Designing a nanobody against bacterial ribosomal protein bS20

Target, the small ribosomal subunit protein bS20: MPHHKSAEKRVKTNEQRRQRNVAAKSRLRHALKTVRGATTRAQAEAAYREAVSVLDRTASKGIIKRETADRHKARLALFCQKLPS

Starting nanobody: QVQLQESGGGLVQAGGSLRLSCAKSGRTISLLVMGWFRQAPGKEREFVAAIEATQDSTNYADSVKGRFTILRDKGMNTAYLQMNSLEPEDTAVYYCAAVAFGGSISDFPLFWGQGTQVTVSS

Computed backbone of the complex, before any changes:
Amino acid sequence: MPHHKSAEKRVKTNEQRRQRNVAAKSRLRHALKTVRGATTRAQAEAAYREAVSVLDRTASKGIIKRETADRHKARLALFCQKLPS
Amino acid sequence: QVQLQESGGGLVQAGGSLRLSCAKSGRTISLLVMGWFRQAPGKEREFVAAIEATQDSTNYADSVKGRFTILRDKGMNTAYLQMNSLEPEDTAVYYCAAVAFGGSISDFPLFWGQGTQVTVSS
């Protein structure tokens, strides 16, 4: 039955996508935490460059909206300035 | 190139009010966040307040909550800092800062104003 096989294929593909999205969100959460856990501006700025990369990849995959990624980037850029040099 | 110009600083008595403005000029570029920092003599620059391009997202340092209000115009070309119930400890040079989208995925430049002096006398 071709419809049964097509439905089974769609279920597996959706589960693979869900698992990749969970992993991507976990990587994003870790990158944001690393910036916020920094204690000096230089340390935060180094972590910020990685967080920008992760935000860009996460947005390009459609996991978060681009506007959400841009808001995080701007907020984190200003956060770095709150820390002592 | 984007320039930020502060205005509205000056001398005020304790308990008084003052309103700072920060105007963006130069390139037509979208600002994502604008904010204020201040630096008193002999101290490190500290965060005061920030406002995001979305209308509801503001953030304040604990030392100014309830006394200071950050505002912006609709286009995010001007930010304001309304400072009420001023205290001598608020004496500092106040700097405007902004983060823009620079046109590429990894380009989020930060701009600073020249600063405006606020002096609160007792």

The site is a mostly helical surface where the target's nonpolar Ala74, Ala77 and Leu78 lie among Asp70, Lys73, Arg75, Gln81 and Lys82. Residues belong to the nanobody unless assigned to the target, and numbering is sequential along each chain, with no antibody scheme. All structures and binding outcomes here are computed predictions, not measurements. Each mutant is built on and compared with the current lead, initially the starting nanobody.

1. In CDR1, Leu32 rests against target Asp70 and Ala74, while Ser57 in CDR2 has no lasting contact. What follows from lysine in place of Leu32 and aspartate in place of Ser57? Prediction: The pair is predicted to diminish binding. No reliable bound structure emerges. A charge beside target Ala74 may be unfavorable, but either substitution could be responsible.

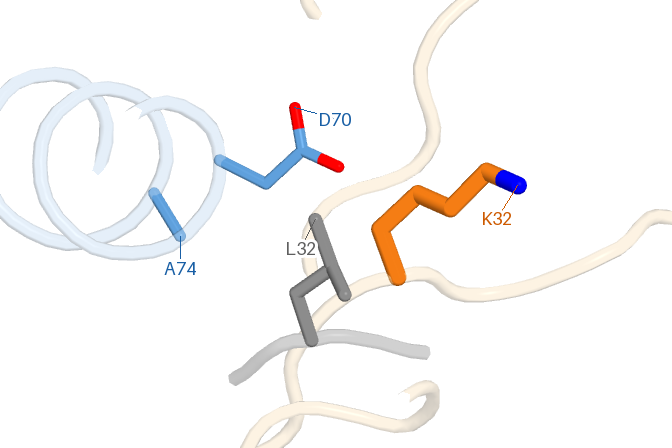
Lysine (orange) in place of Leu32 (gray), with target Asp70 and Ala74 (blue). Dashes in these pictures mark polar contacts in a single prediction; only those that persist from model to model count as bonds in the text.

2. Asn59 in CDR2 hydrogen-bonds to target Lys82. How does tyrosine in place of Asn59 fare? Prediction: It is expected to diminish binding. The mutant's placement is uncertain, so a poor fit for the large ring is only a guess.

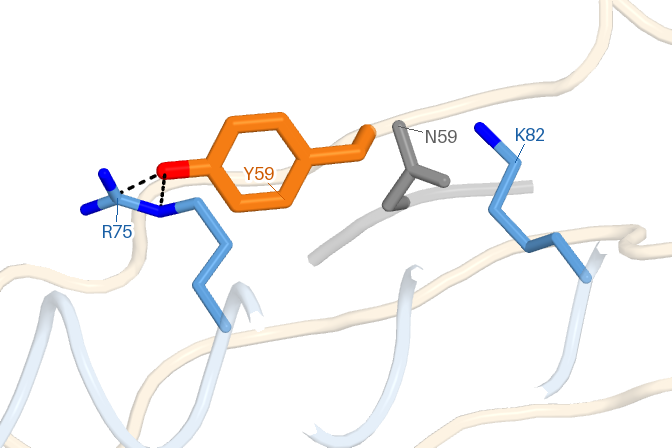
Tyrosine in place of Asn59, with target Arg75 and Lys82.

3. Gln55 in CDR2 has no regular partner on the target. What does aspartate in place of Gln55 do? Prediction: This is predicted to boost binding, and the mutant becomes the current lead. Asp55 only grazes target Arg75, suggesting a loose charge attraction. Elsewhere, Phe108 gains target Tyr48, while Val33, Val99 and Ile105 lose packing against target Ala74, Ala77 and Asp56, respectively.

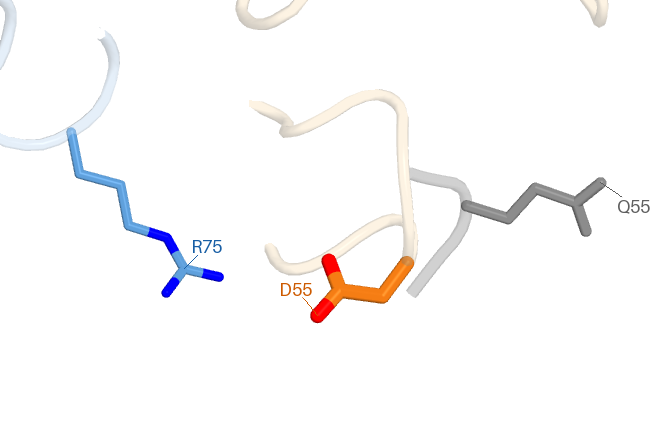
Aspartate in place of Gln55, with target Arg75.

4. Phe108 in CDR3 now lies against target Glu45, Tyr48 and Cys80. What about isoleucine in place of Phe108? Prediction: Modelled binding hardly changes, and the current lead stays. Ile108 meets target Tyr48 and Ala77, and Asn59 loses its hydrogen bond. An aromatic ring seems optional here.

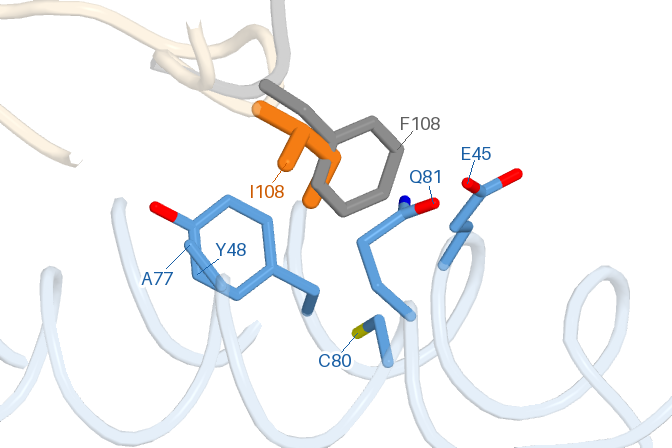
Isoleucine in place of Phe108, with target Glu45, Tyr48, Ala77 and Cys80.

5. In CDR3, Val99 touches target Ala74, while Asp107 has no consistent contact. What happens with glycine in place of Val99 and glutamate in place of Asp107? Prediction: Together they are predicted to diminish binding sharply. There is no dependable model of the complex. Glycine may remove packing and loosen the loop, though its effect is not isolated.

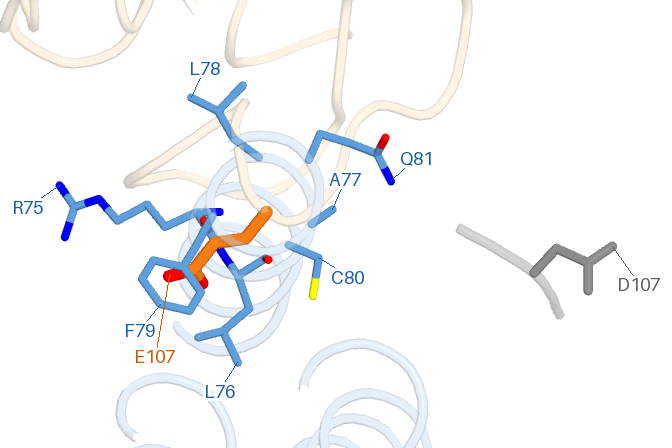
Glutamate in place of Asp107, laid onto the earlier design's pose, with target Arg75 through Gln81.

6. Val33 in CDR1 just brushes target Ala74 and Leu78. What comes of isoleucine in place of Val33? Prediction: A boost in binding is predicted, and Ile33 joins Asp55 in the current lead. It sits against target Ala74, Arg75 and Leu78. The extra carbon probably fills a gap over this largely nonpolar patch.

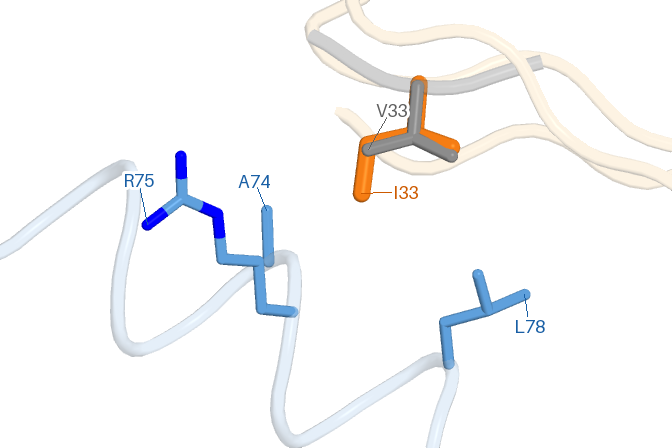
Isoleucine in place of Val33, with target Ala74, Arg75 and Leu78.

7. Asn59 still hydrogen-bonds to target Lys82. What is the effect of serine in place of Asn59? Prediction: Computed binding is about the same, and serine is not kept. The shorter side chain scarcely reaches that lysine, so the bond seems to contribute little. Tyrosine's earlier trouble was more likely its bulk.

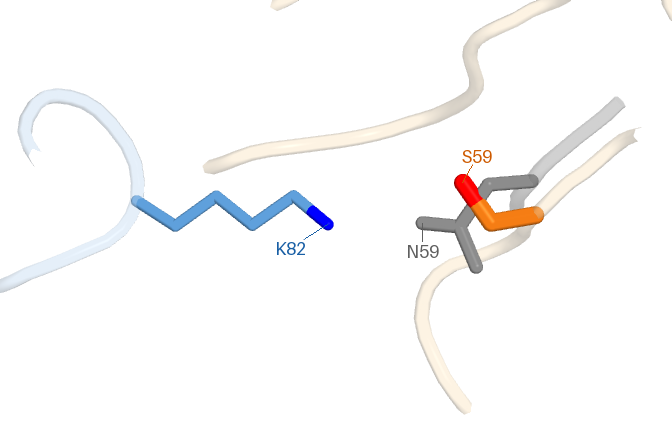
Serine in place of Asn59, with target Lys82.

8. Ile33 covers target Ala74, Arg75 and Leu78. How does phenylalanine in place of Ile33 compare? Prediction: It is predicted to diminish binding greatly. The ring retains target Ala74 and Leu78 but loses Arg75. Meanwhile, Phe47 gains target Leu78 and Thr54 leaves target Arg71. The space apparently suits isoleucine, with valine too small and phenylalanine too large.

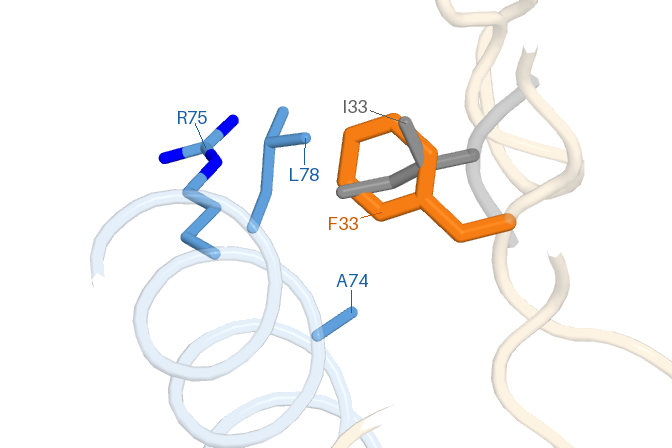
Phenylalanine in place of Ile33, with target Ala74, Arg75 and Leu78.

9. Asp107 now makes glancing contact with target Tyr48. What does methionine in place of Asp107 bring? Prediction: Expected binding stays level, so the current lead stands. The flexible, nonpolar methionine settles against that tyrosine, but the added contact yields no evident benefit.

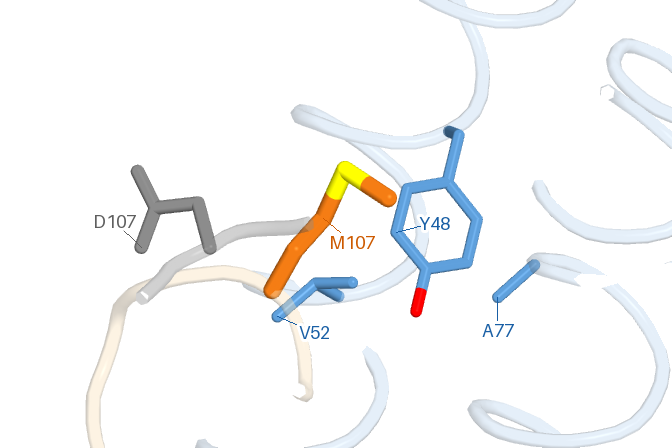
Methionine in place of Asp107, with target Tyr48, Val52 and Ala77.

10. Leu32 contacts target Asp70 and Ala74, and Leu110 in CDR3 contacts target Gln81. What results from alanine in place of Leu32 and glutamate in place of Leu110? Prediction: Greatly diminished binding is predicted. The mutant cannot be placed with confidence. Shortening one leucine and exchanging the other for a charge plausibly costs nonpolar packing, in unknown shares.

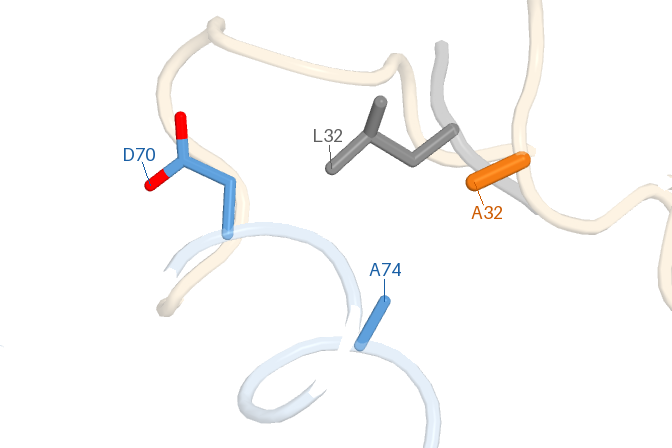
Alanine in place of Leu32, with target Asp70 and Ala74.

11. Ile33 meets target Ala74, Arg75 and Leu78, and Asp55 skims the same arginine. What about valine in place of Ile33 with lysine in place of Asp55? Prediction: The combination is predicted to diminish binding markedly. No trustworthy arrangement is found. Valine undoes an earlier gain, and lysine may add repulsion from target Arg75.

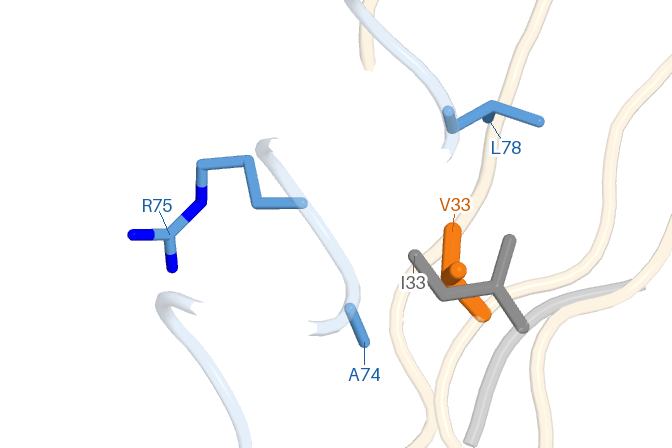
Valine in place of Ile33, with target Ala74, Arg75 and Leu78.

12. In CDR3, Phe101 leans on target Asp70 and Leu110 on target Gln81. How do leucine in place of Phe101 and valine in place of Leu110 fare? Prediction: They are predicted to boost binding, and both enter the current lead. Each keeps its old partner, while Leu101 adds target Lys73 and Val110 adds target Ala77. Framework Phe37 gains target Lys82, although Thr54's packing and Asn59's hydrogen bond disappear. Smaller nonpolar side chains may seat the loop more closely, but neither can be credited alone.

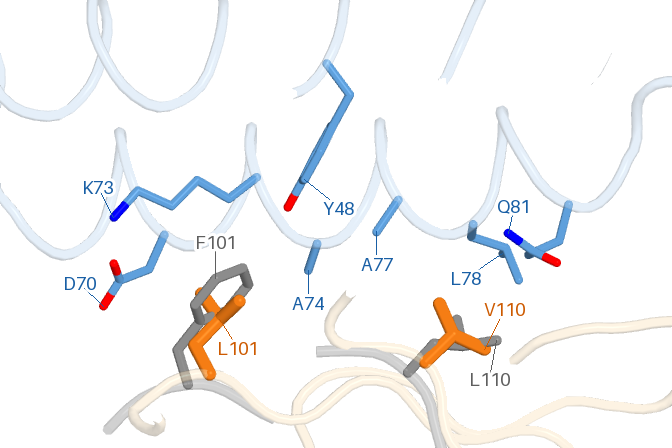
Leucine in place of Phe101 and valine in place of Leu110, with target Asp70, Lys73, Ala77 and Gln81.

13. Phe108 now spans target Glu45, Tyr48, Ala77, Cys80 and Gln81, and its neighbor Pro109 touches target Tyr48 and Ala77. What follows from isoleucine in place of Phe108 and threonine in place of Pro109? Prediction: Little change in binding is expected, and neither is kept. Ile108 shifts to target Lys73 and Ala74, while Thr109 finds no stable partner. Leu101 and Val110 lose their added contacts, and framework Glu44 loses a hydrogen bond to target Ser85, as Asn59 regains its own. The new contacts may offset the losses.

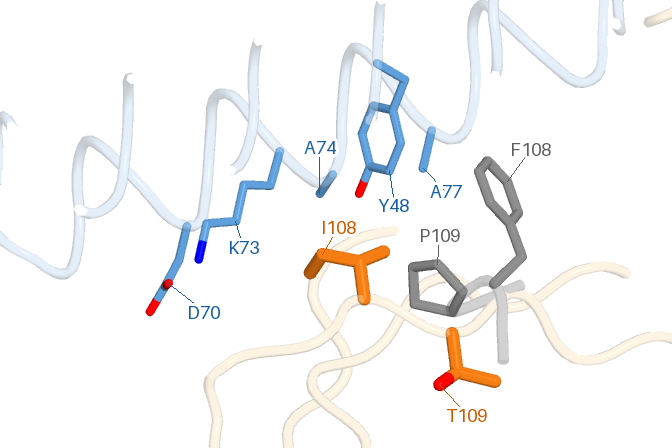
Isoleucine in place of Phe108 and threonine in place of Pro109, the old binder laid onto the new pose, with target Tyr48, Lys73, Ala74 and Ala77.

14. Pro109 rests on target Tyr48 and Ala77, and Val110 on target Ala77 and Gln81. What happens with aspartate in place of Pro109 and tyrosine in place of Val110? Prediction: This mutant is predicted to diminish binding severely. Asp109 makes no lasting contact. Tyr110 keeps valine's partners and hydrogen-bonds to target Gln81 and the target's Ala77 backbone. Phe47, Thr54 and Asn59 gain contacts, while Phe37 loses target Lys82. These contacts do not readily explain the drop; losing proline's rigidity, adding charge or crowding the loop could contribute.

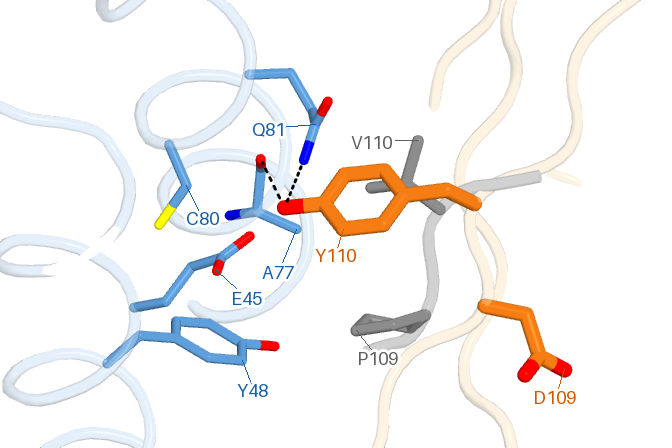
Aspartate in place of Pro109 and tyrosine in place of Val110, with target Tyr48, Ala77 and Gln81.

15. Ile33 lies on target Ala74, Arg75 and Leu78, and Phe108 on target Glu45, Tyr48, Ala77, Cys80 and Gln81. What do valine in place of Ile33 and leucine in place of Phe108 do? Prediction: They are expected to diminish binding. Val33 only brushes target Ala74 and Leu78, and Leu108 retains just target Glu45 and Tyr48, though Val99 gains target Ala77. Thinner packing is the likely cause, and the return to valine could suffice.

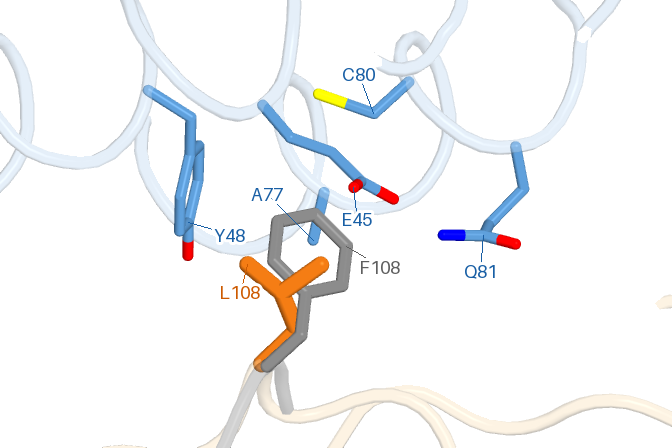
Leucine in place of Phe108, with target Glu45, Tyr48, Ala77, Cys80 and Gln81.

16. Ser106 in CDR3 has no persistent target contact. What comes of glycine in place of Ser106? Prediction: Modelled binding is essentially unchanged, and serine stays. Glycine finds no partner either, and any added flexibility seems tolerated.

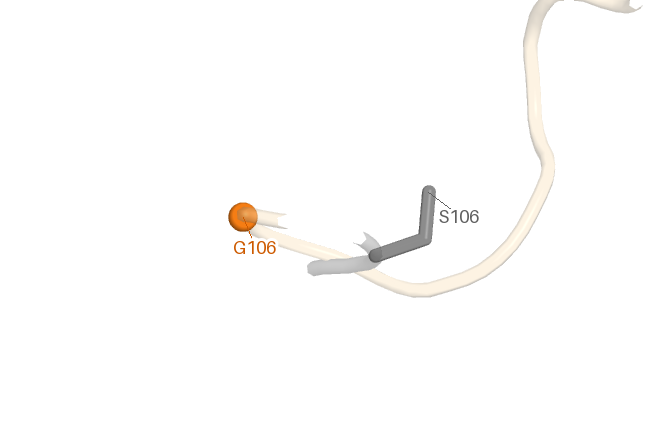
Glycine in place of Ser106, the old binder laid onto the new pose, with no target residue close enough to draw.

17. In the current lead, Asp107 lacks a regular target partner. How does serine in place of Asp107 compare? Prediction: Binding is predicted to remain similar, and the substitution is not kept. Serine is likewise unengaged, suggesting, as methionine did, that this charge matters little.

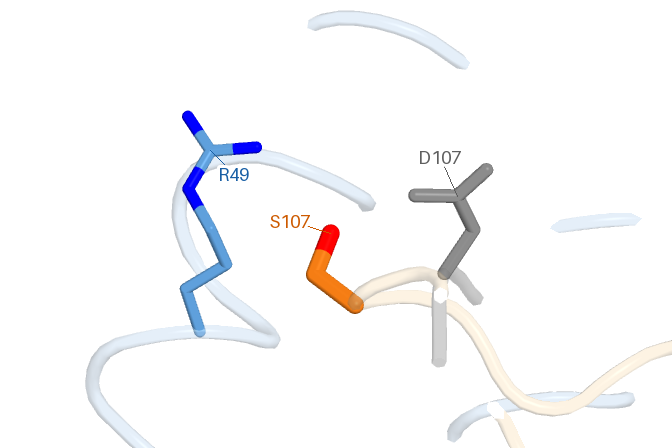
Serine in place of Asp107, with target Arg49.

The best design overall is mutant 12, predicted to bind far better than the start, with a confidently modelled interface. It carries isoleucine in place of Val33, aspartate in place of Gln55, leucine in place of Phe101 and valine in place of Leu110.

Final nanobody: QVQLQESGGGLVQAGGSLRLSCAKSGRTISLLIMGWFRQAPGKEREFVAAIEATDDSTNYADSVKGRFTILRDKGMNTAYLQMNSLEPEDTAVYYCAAVALGGSISDFPVFWGQGTQVTVSS

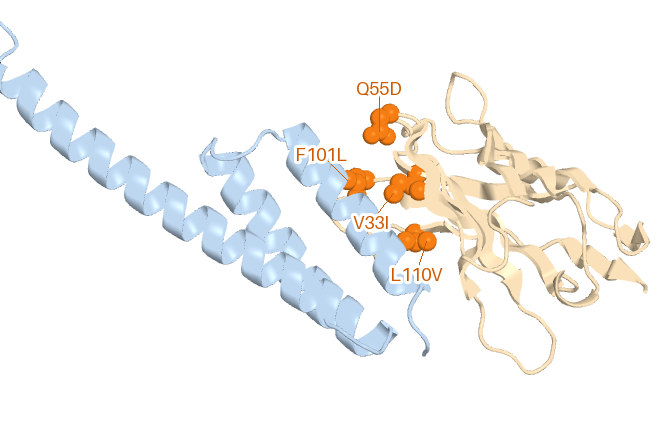
The final complex, with the target pale blue, the nanobody pale orange and the side chains that differ from the start as orange spheres.

The predictions favor moderately sized nonpolar side chains along the target helix bearing Ala74, Ala77 and Leu78. The nanobody supplies these through Leu32, Ile33, Val99, Leu101, Pro109 and Val110, with isoleucine at position 33 the clearest preference. Phe108 reaches across to target Tyr48, though isoleucine serves about as well. Framework Phe37, Phe47 and Trp112 together cover target Leu78, Gln81 and Lys82, and Glu44 and Arg45 add hydrogen bonds. Near target Arg75, acidic residues are favored: Glu52 forms a salt bridge and Asp55 lies close by.

Positions 106 and 107 appear to offer some freedom. The predictions argue against aromatic bulk at 33 or 59 and, less certainly because the substitutions came in pairs, against lysine at 55, glycine at 99, alanine at 32, tyrosine at 110 and charges at 32, 109 or 110.